User: The target is the bacterial large ribosomal subunit protein uL30.

Target sequence: MAEAKTNQLKITQVRSTIGARWRQRESLRTLGLRKIRQSVIRDDTPQTRGLIATVHHLVQVEDA

Starting nanobody, numbered sequentially along the chain: EVQLVESGGGLVQPGGSLRLSCAASGFTFSSNSIAWFRQAPGKEREGVSGITISSGTTYYADSVKGRFTISSDNAKNTVYLQMNSLRPEDTAVYYCARFIPTPDGELYPNLVLYWGKGTLVTVSS

Modelled complex:
């Protein structure tokens, strides 16, 4: 799949994992997010988008 | 650079119609999803309608179903929101947004990658 010009995402954890389901915690770990206010840069791929969707209530995203 | 440029806002009487346009640049239009959000005075920004360009899948908030229609012109990299049967409660600043869709079909502001500057729609007699 070809990527757009802006093919990276900045993903920030905005809520804690307290009360989060196992799958949600695992998705954050896979994204590299461990604590509130931490940000990571990831490629805009279907896999990354799927992880973000799983934890959509815990993160905020923006173009990197 | 990513740009989303809204146009078409204005003053319209209740029951009237208005068409908003969002011209997009700086990203691959066909592989993205574009939505309209709105913010009325004193309220939080809320999702109105969205479209995933590659599939043509459309999304609508319950409050606008049957009155608003989202569409795209892929040759012009432009998304349209046709607003019919407008009501005073539709008064808001309308924002075009590049967003990440979720399987539940809801429009989440925290999954917006880029916000346009907005265009004001006022529905008043």
């Amino acid at each position: 799949m070809a990527e757009a010009k802006t093919n990276q995402l900045k993903i920030t954890q905005v809520r804690s994992t307290i009360g989060a389901r196992w799958r949600q915690r695992e998705s954050l770990r896979t994204l590299g997010l461990r604590k509130i206010r931490q940000s990571v840069i990831r490629d805009d791929t279907p896999q990354t988008r799927g992880l973000i969707a799983t934890v959509h209530h815990l993160v905020q995203v923006e173009d990197a | 650079e990513v740009q989303l440029v809204e146009s078409g806002g204005g003053l319209v009487q209740p029951g009237g119609s208005l068409r908003l346009s969002c011209a997009a640049s700086g990203f691959t239009f066909s592989s993205n999803s574009i939505a309209w959000f709105r913010q009325a005075p004193g309220k939080e920004r809320e999702g109105v309608s969205g479209i995933t360009i590659s599939s043509g899948t459309t999304y609508y908030a319950d409050s606008v179903k049957g009155r608003f229609t989202i569409s795209s012109d892929n040759a012009k990299n432009t998304v349209y929101l046709q607003m019919n049967s407008l009501r005073p409660e539709d008064t808001a600043v309308y924002y075009c947004a590049r967003f990440i869709p979720t399987p539940d079909g809801e429009l989440y502001p925290n999954l917006v990658l880029y916000w346009g500057k907005g265009t004001l729609v006022t529905v008043s007699s």

All structures and outcomes here are computed, with nothing measured in a lab.

Would an F27H candidate be preferred over the starting design?

Reply: No, the starting design is predicted to bind better. The binder's F27, in CDR1, has no steady target contact, yet with histidine the complex cannot be modelled confidently. Contacts don't explain this, though the more polar ring may support the loop less well.

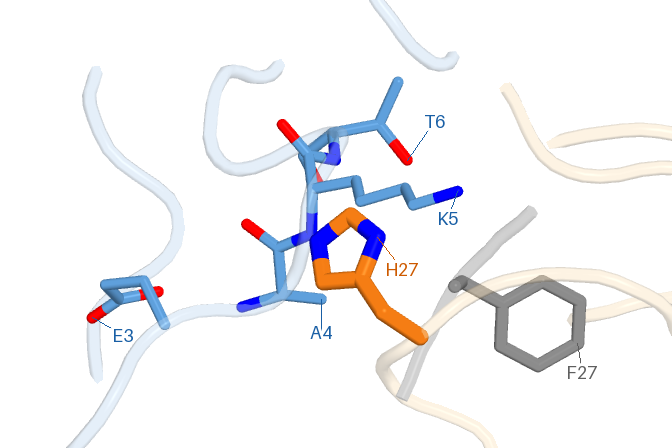
F27H is laid onto the earlier pose near target E3, A4, K5 and T6, with the old side chain gray, the new one orange and the target blue. Only one of the repeated predictions is pictured each time, with dashes for its possible hydrogen bonds; the text follows the consensus of the predictions, so the two can differ.

User: What would you expect from T52N, I100F and N110S together?

Reply: Expect weaker binding, with no reliable pose. The binder's T52, in CDR2, has no consistent contact. In CDR3, I100 rests against target R49 and I52, while N110 hydrogen-bonds to the backbone of target H56 and V59 and pairs backbones with V61. Phenylalanine may crowd the first site and serine may be too short for the second, but neither is isolated.

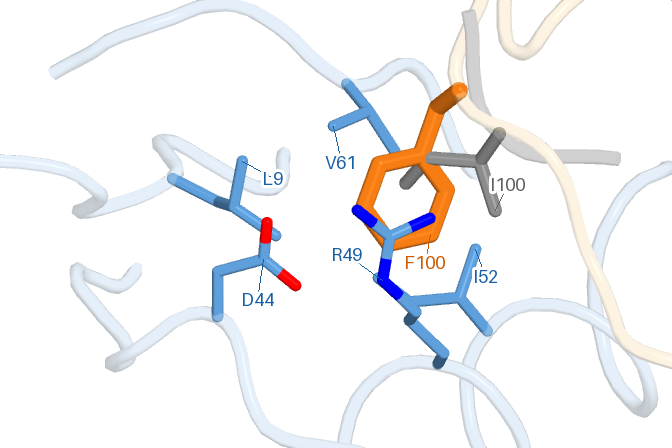
I100F is shown with target L9, D44, R49, I52 and V61.

User: Does N110Y retain, exceed or fall short of the starting design's binding?

Reply: It is predicted to fall short, and its placement becomes uncertain. Asparagine's small amide suits the exposed backbone at target H56 and V59. A bulky tyrosine probably cannot reproduce those hydrogen bonds.

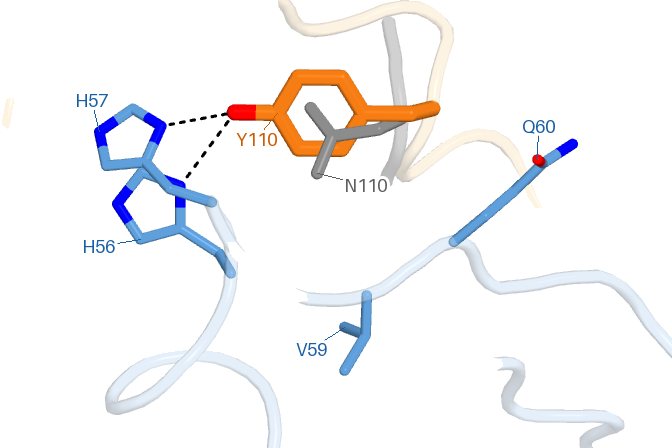
N110Y is shown with target H56, H57, V59 and Q60.

User: Assume F27I, P101A and L113D are introduced. Is binding predicted to drop?

Reply: Yes, it is predicted to drop, and no clear pose emerges. Besides losing F27, the binder loses two CDR3 residues: P101, which grazes target R49, and L113, which lies against target L9, V61 and E62 and pairs backbones with D63. Aspartate could be repelled by E62 and D63, although the other mutations could also be responsible.

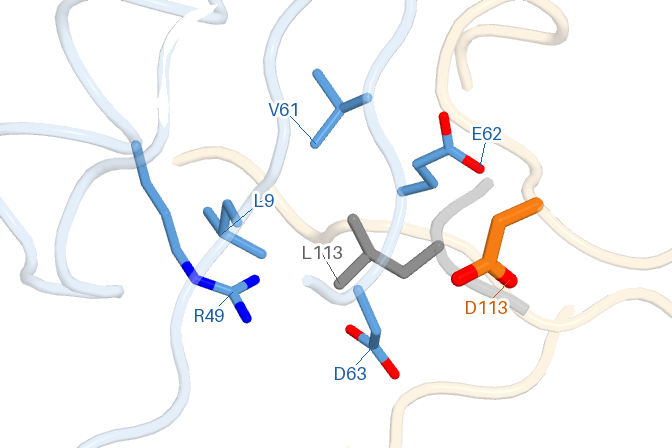
L113D is shown with target L9, R49, V61, E62 and D63.

User: What happens to binding with R98N?

Reply: It likely stays put, so the starting design remains the working design. The binder's R98, in CDR3, forms salt bridges with target D44 and D63 but sits near the like-charged R49. Asparagine makes no steady contact. The binder's L113 also loses its backbone bond to target D63, while I100 gains contact with target V61. Relief from repulsion and the extra packing may offset the losses.

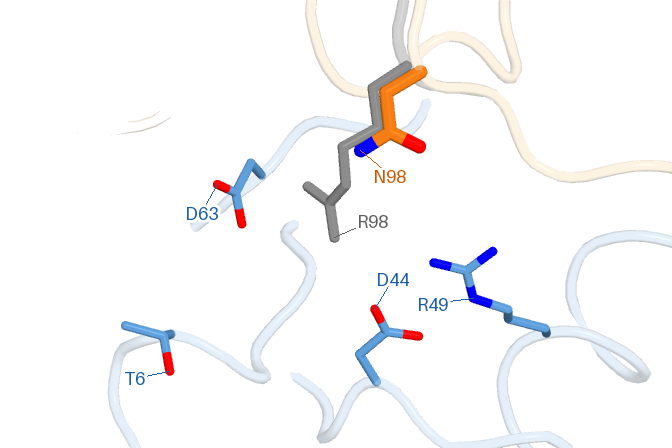
R98N is shown with target T6, D44, R49 and D63.

User: Is L113S a neutral mutation for binding?

Reply: No, it is predicted to be beneficial, and it is carried into the working design. Serine gives up leucine's packing on target L9, V61 and E62 but keeps the backbone bond to D63. Elsewhere, the binder's S31 gains a backbone hydrogen bond to target R49, and I100 reaches target V61. The binder's R98 loses both its bridge to target D44 and its closeness to R49. A small polar residue may let the loop settle better along this acidic strand.

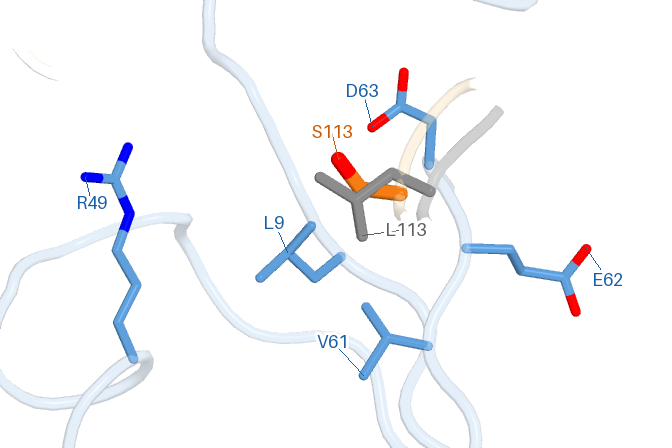
L113S is shown with target L9, R49, V61, E62 and D63.

User: Would a candidate with I100F, Y108D and L111Y be preferred over the working design?

Reply: No, it is predicted to bind far worse, with no dependable pose. In the working design's CDR3, I100 touches target R49, I52 and V61, Y108 leans on H56, and L111 meets I52 and H56. Adding two large rings while swapping another for a short acid plausibly spoils the fit against the target's helix, though no single mutation can be blamed.

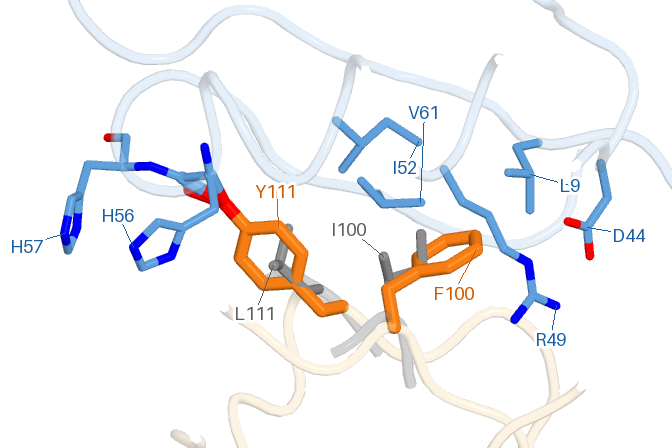
I100F and L111Y are shown with target L9, D44, R49, I52, H56, H57 and V61.

User: What would you expect from Y108R?

Reply: Expect weaker binding than the working design. Like tyrosine, the binder's arginine lies against target H56, and it adds a hydrogen bond to that residue. The contacts therefore don't account for the decline.

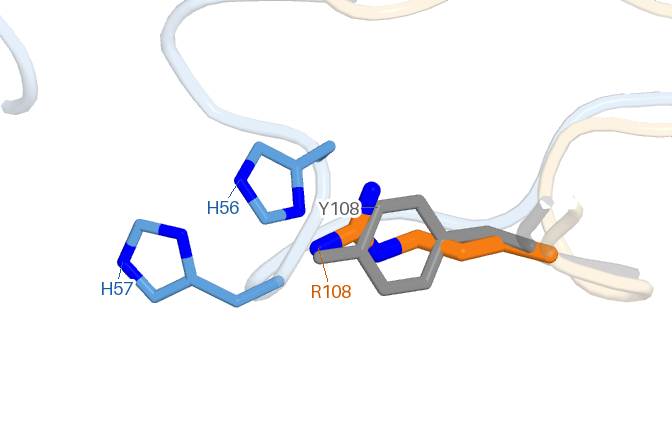
Y108R is shown with target H56 and H57.

User: How does a candidate with Y108T, N110L and Y114H compare?

Reply: It is predicted to fall far short, and cannot be placed with confidence. The binder's Y108 covers target H56, N110 bonds to the target backbone and now touches Q60, and Y114, ending CDR3, just brushes target D63. Leucine has no side-chain hydrogen bonds to offer and threonine covers less surface, but their effects are not separated.

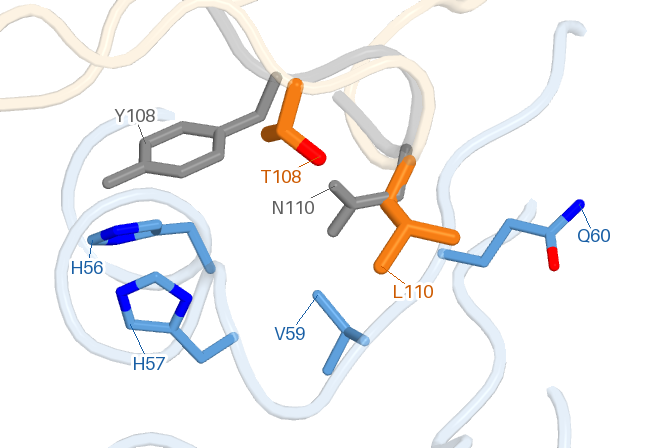
N110L and Y108T are shown with target H56, H57, V59 and Q60.

User: Assume I100V is introduced. Is binding predicted to drop?

Reply: Yes, a drop is predicted. The binder's valine keeps contact with target R49 and I52 but, one carbon smaller, no longer reaches V61. That lost hydrophobic contact may be the cost in this design.

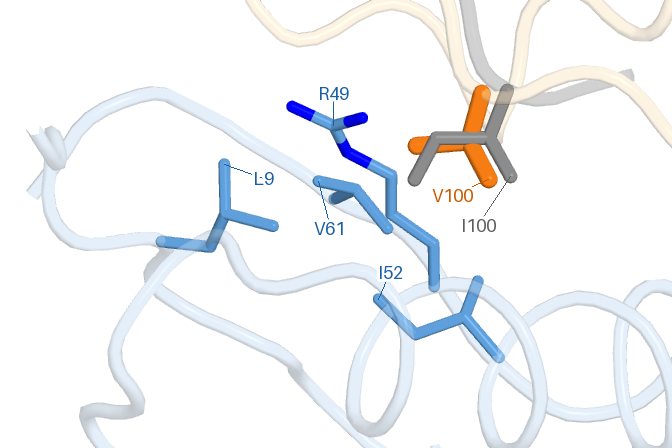
I100V is shown with target L9, R49, I52 and V61.

User: What happens to binding with S31N?

Reply: It likely stays level, and the working design keeps serine. This CDR1 position bonds to target R49 through its own backbone, which asparagine does equally well.

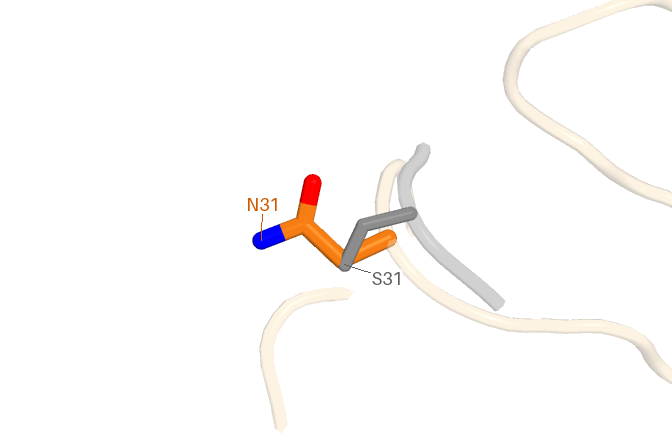
S31N is shown with no target residue close enough to be drawn.

User: Are T28F, N32S and I100V together neutral?

Reply: No, they are predicted to help, and all three join the working design. In CDR1, T28 has no steady contact, whereas F28 spreads over target K5, T6 and N7 and makes a backbone hydrogen bond to N7. The binder's N32 only skims target D44 and R49, whereas S32 hydrogen-bonds to N7. V100 again holds target R49 and I52 without V61.

The binder's S31 also bonds to target N7, and R98 touches N7 and regains its bridge to D44. Since I100V alone is unfavorable, the new grip on the target's N-terminal loop is the likely source of the gain, though neither CDR1 mutation is isolated.

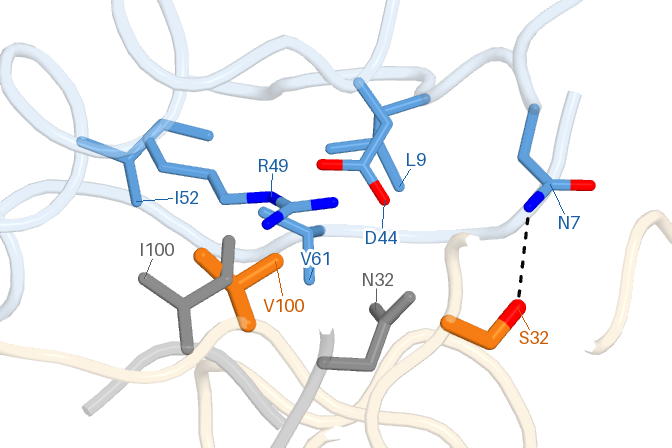
I100V and N32S are shown with target N7, L9, D44, R49, I52 and V61.

User: Would a candidate with F28T, Y108N and S113I be preferred?

Reply: No, the working design is predicted to bind far better, and this candidate has no trustworthy pose. It removes the binder's rings from target K5 to N7 and from H56. It also replaces S113, which now nestles against target V61, E62 and D63 and adds a side-chain hydrogen bond to D63 that isoleucine cannot make. Any of these losses could contribute.

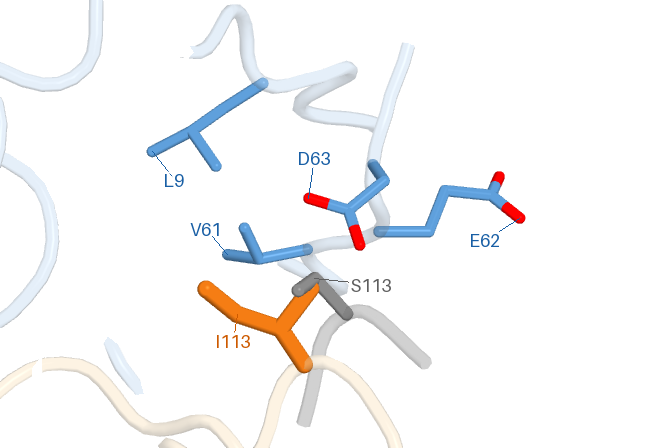
S113I is shown with target L9, V61, E62 and D63.

User: What would you expect from P109E?

Reply: Expect roughly unchanged binding, so proline stays. Neither residue at this CDR3 position engages the target consistently, and the loop appears to tolerate the added charge.

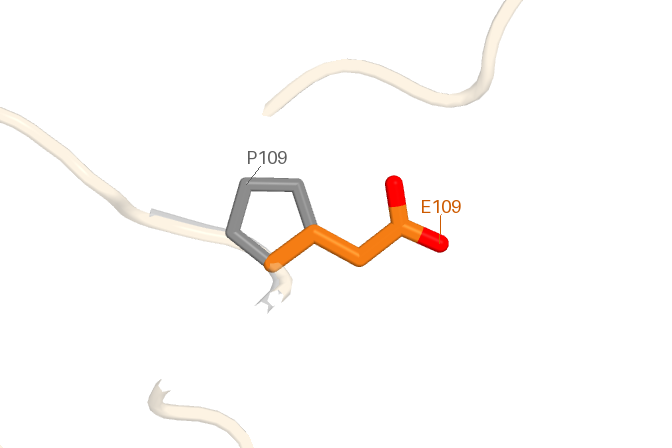
P109E is shown with no target residue close enough to be drawn.

User: Does Y108F retain, exceed or fall short of the working design's binding?

Reply: It falls short in the prediction. Phenylalanine still rests on target H56, and the binder's S33 even gains a hydrogen bond to target R49. The missing hydroxyl may matter, but the contacts don't show why.

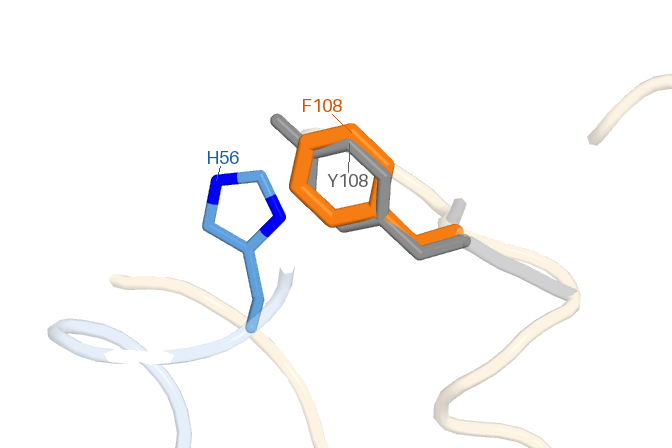
Y108F is shown with target H56.

User: Assume Y108R is introduced into the current working design. Is binding predicted to drop?

Reply: No, it is predicted to rise, and R108 is carried forward. As before, arginine keeps tyrosine's contact with target H56 and adds a hydrogen bond. This time the binder's S33 also bonds to target R49 and V100 reaches target L9, while L111 lets go of H56. The two backgrounds differ by T28F, N32S and I100V, so those mutations apparently allow a fit in which arginine pays off.

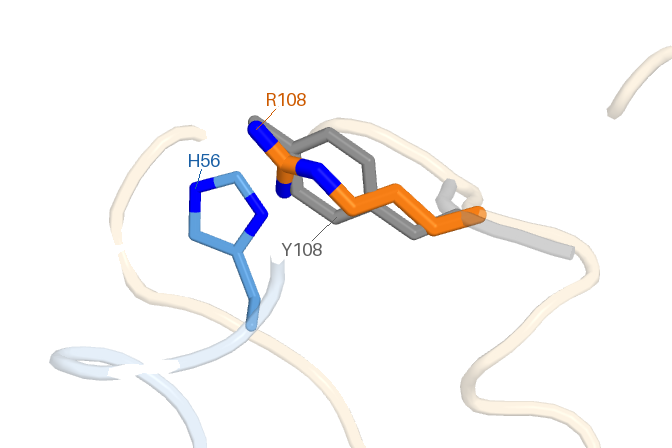
Y108R is shown with target H56.

User: What happens to binding with F27V?

Reply: It likely goes down sharply, and the pose becomes unreliable. The binder's F27 makes only glancing contact with target N7, too little to explain this. Since histidine is also unfavorable here, a large hydrophobic ring may be needed to hold CDR1 in shape.

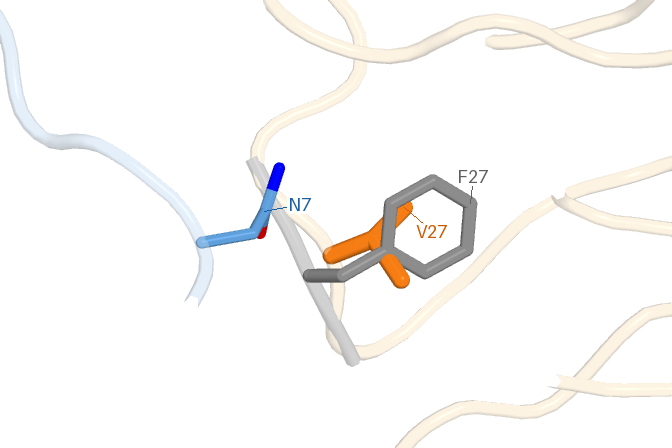
F27V is laid onto the earlier pose beside target N7.

User: Which design is best overall, and what does this target want from a binder?

Reply: The best carries T28F, N32S, I100V, Y108R and L113S. It is predicted to bind far better than the start, with a confidently modelled interface.

Final sequence: EVQLVESGGGLVQPGGSLRLSCAASGFFFSSSSIAWFRQAPGKEREGVSGITISSGTTYYADSVKGRFTISSDNAKNTVYLQMNSLRPEDTAVYYCARFVPTPDGELRPNLVSYWGKGTLVTVSS

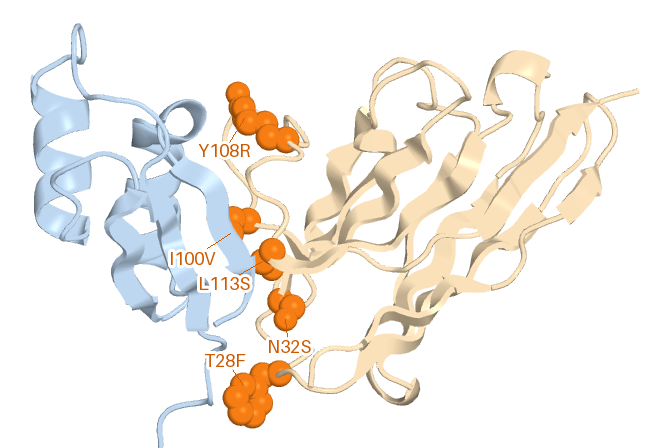
The final complex shows the target in pale blue, the binder in pale orange and the side chains that differ from the start as orange spheres.

The predictions favor a CDR3 that follows the target's helix and last strand. They favor asparagine at binder position 110 for the backbone of target H56 and V59, and a small polar serine at 113 beside target D63. Medium aliphatic residues at binder positions 100 and 111 cover target I52, while P101 and T102 meet target R49 and A53. The binder's R98 bridges target D44 and D63, although it is replaceable in the starting design.

In CDR1, they favor an aromatic residue at 28 over target K5 to N7, with serines at 31 and 32 bonding to N7 and at 33 to R49. Arginine at binder position 108 suits target H56, but both it and V100 are favored only in combination with other mutations.

The predictions argue against replacing the binder's F27, putting a bulky residue at 110 or using phenylalanine at 108. More tentatively, because the evidence comes from combined mutations, they disfavor aromatics at 100 and 111, short side chains at 108, and aspartate or isoleucine at 113.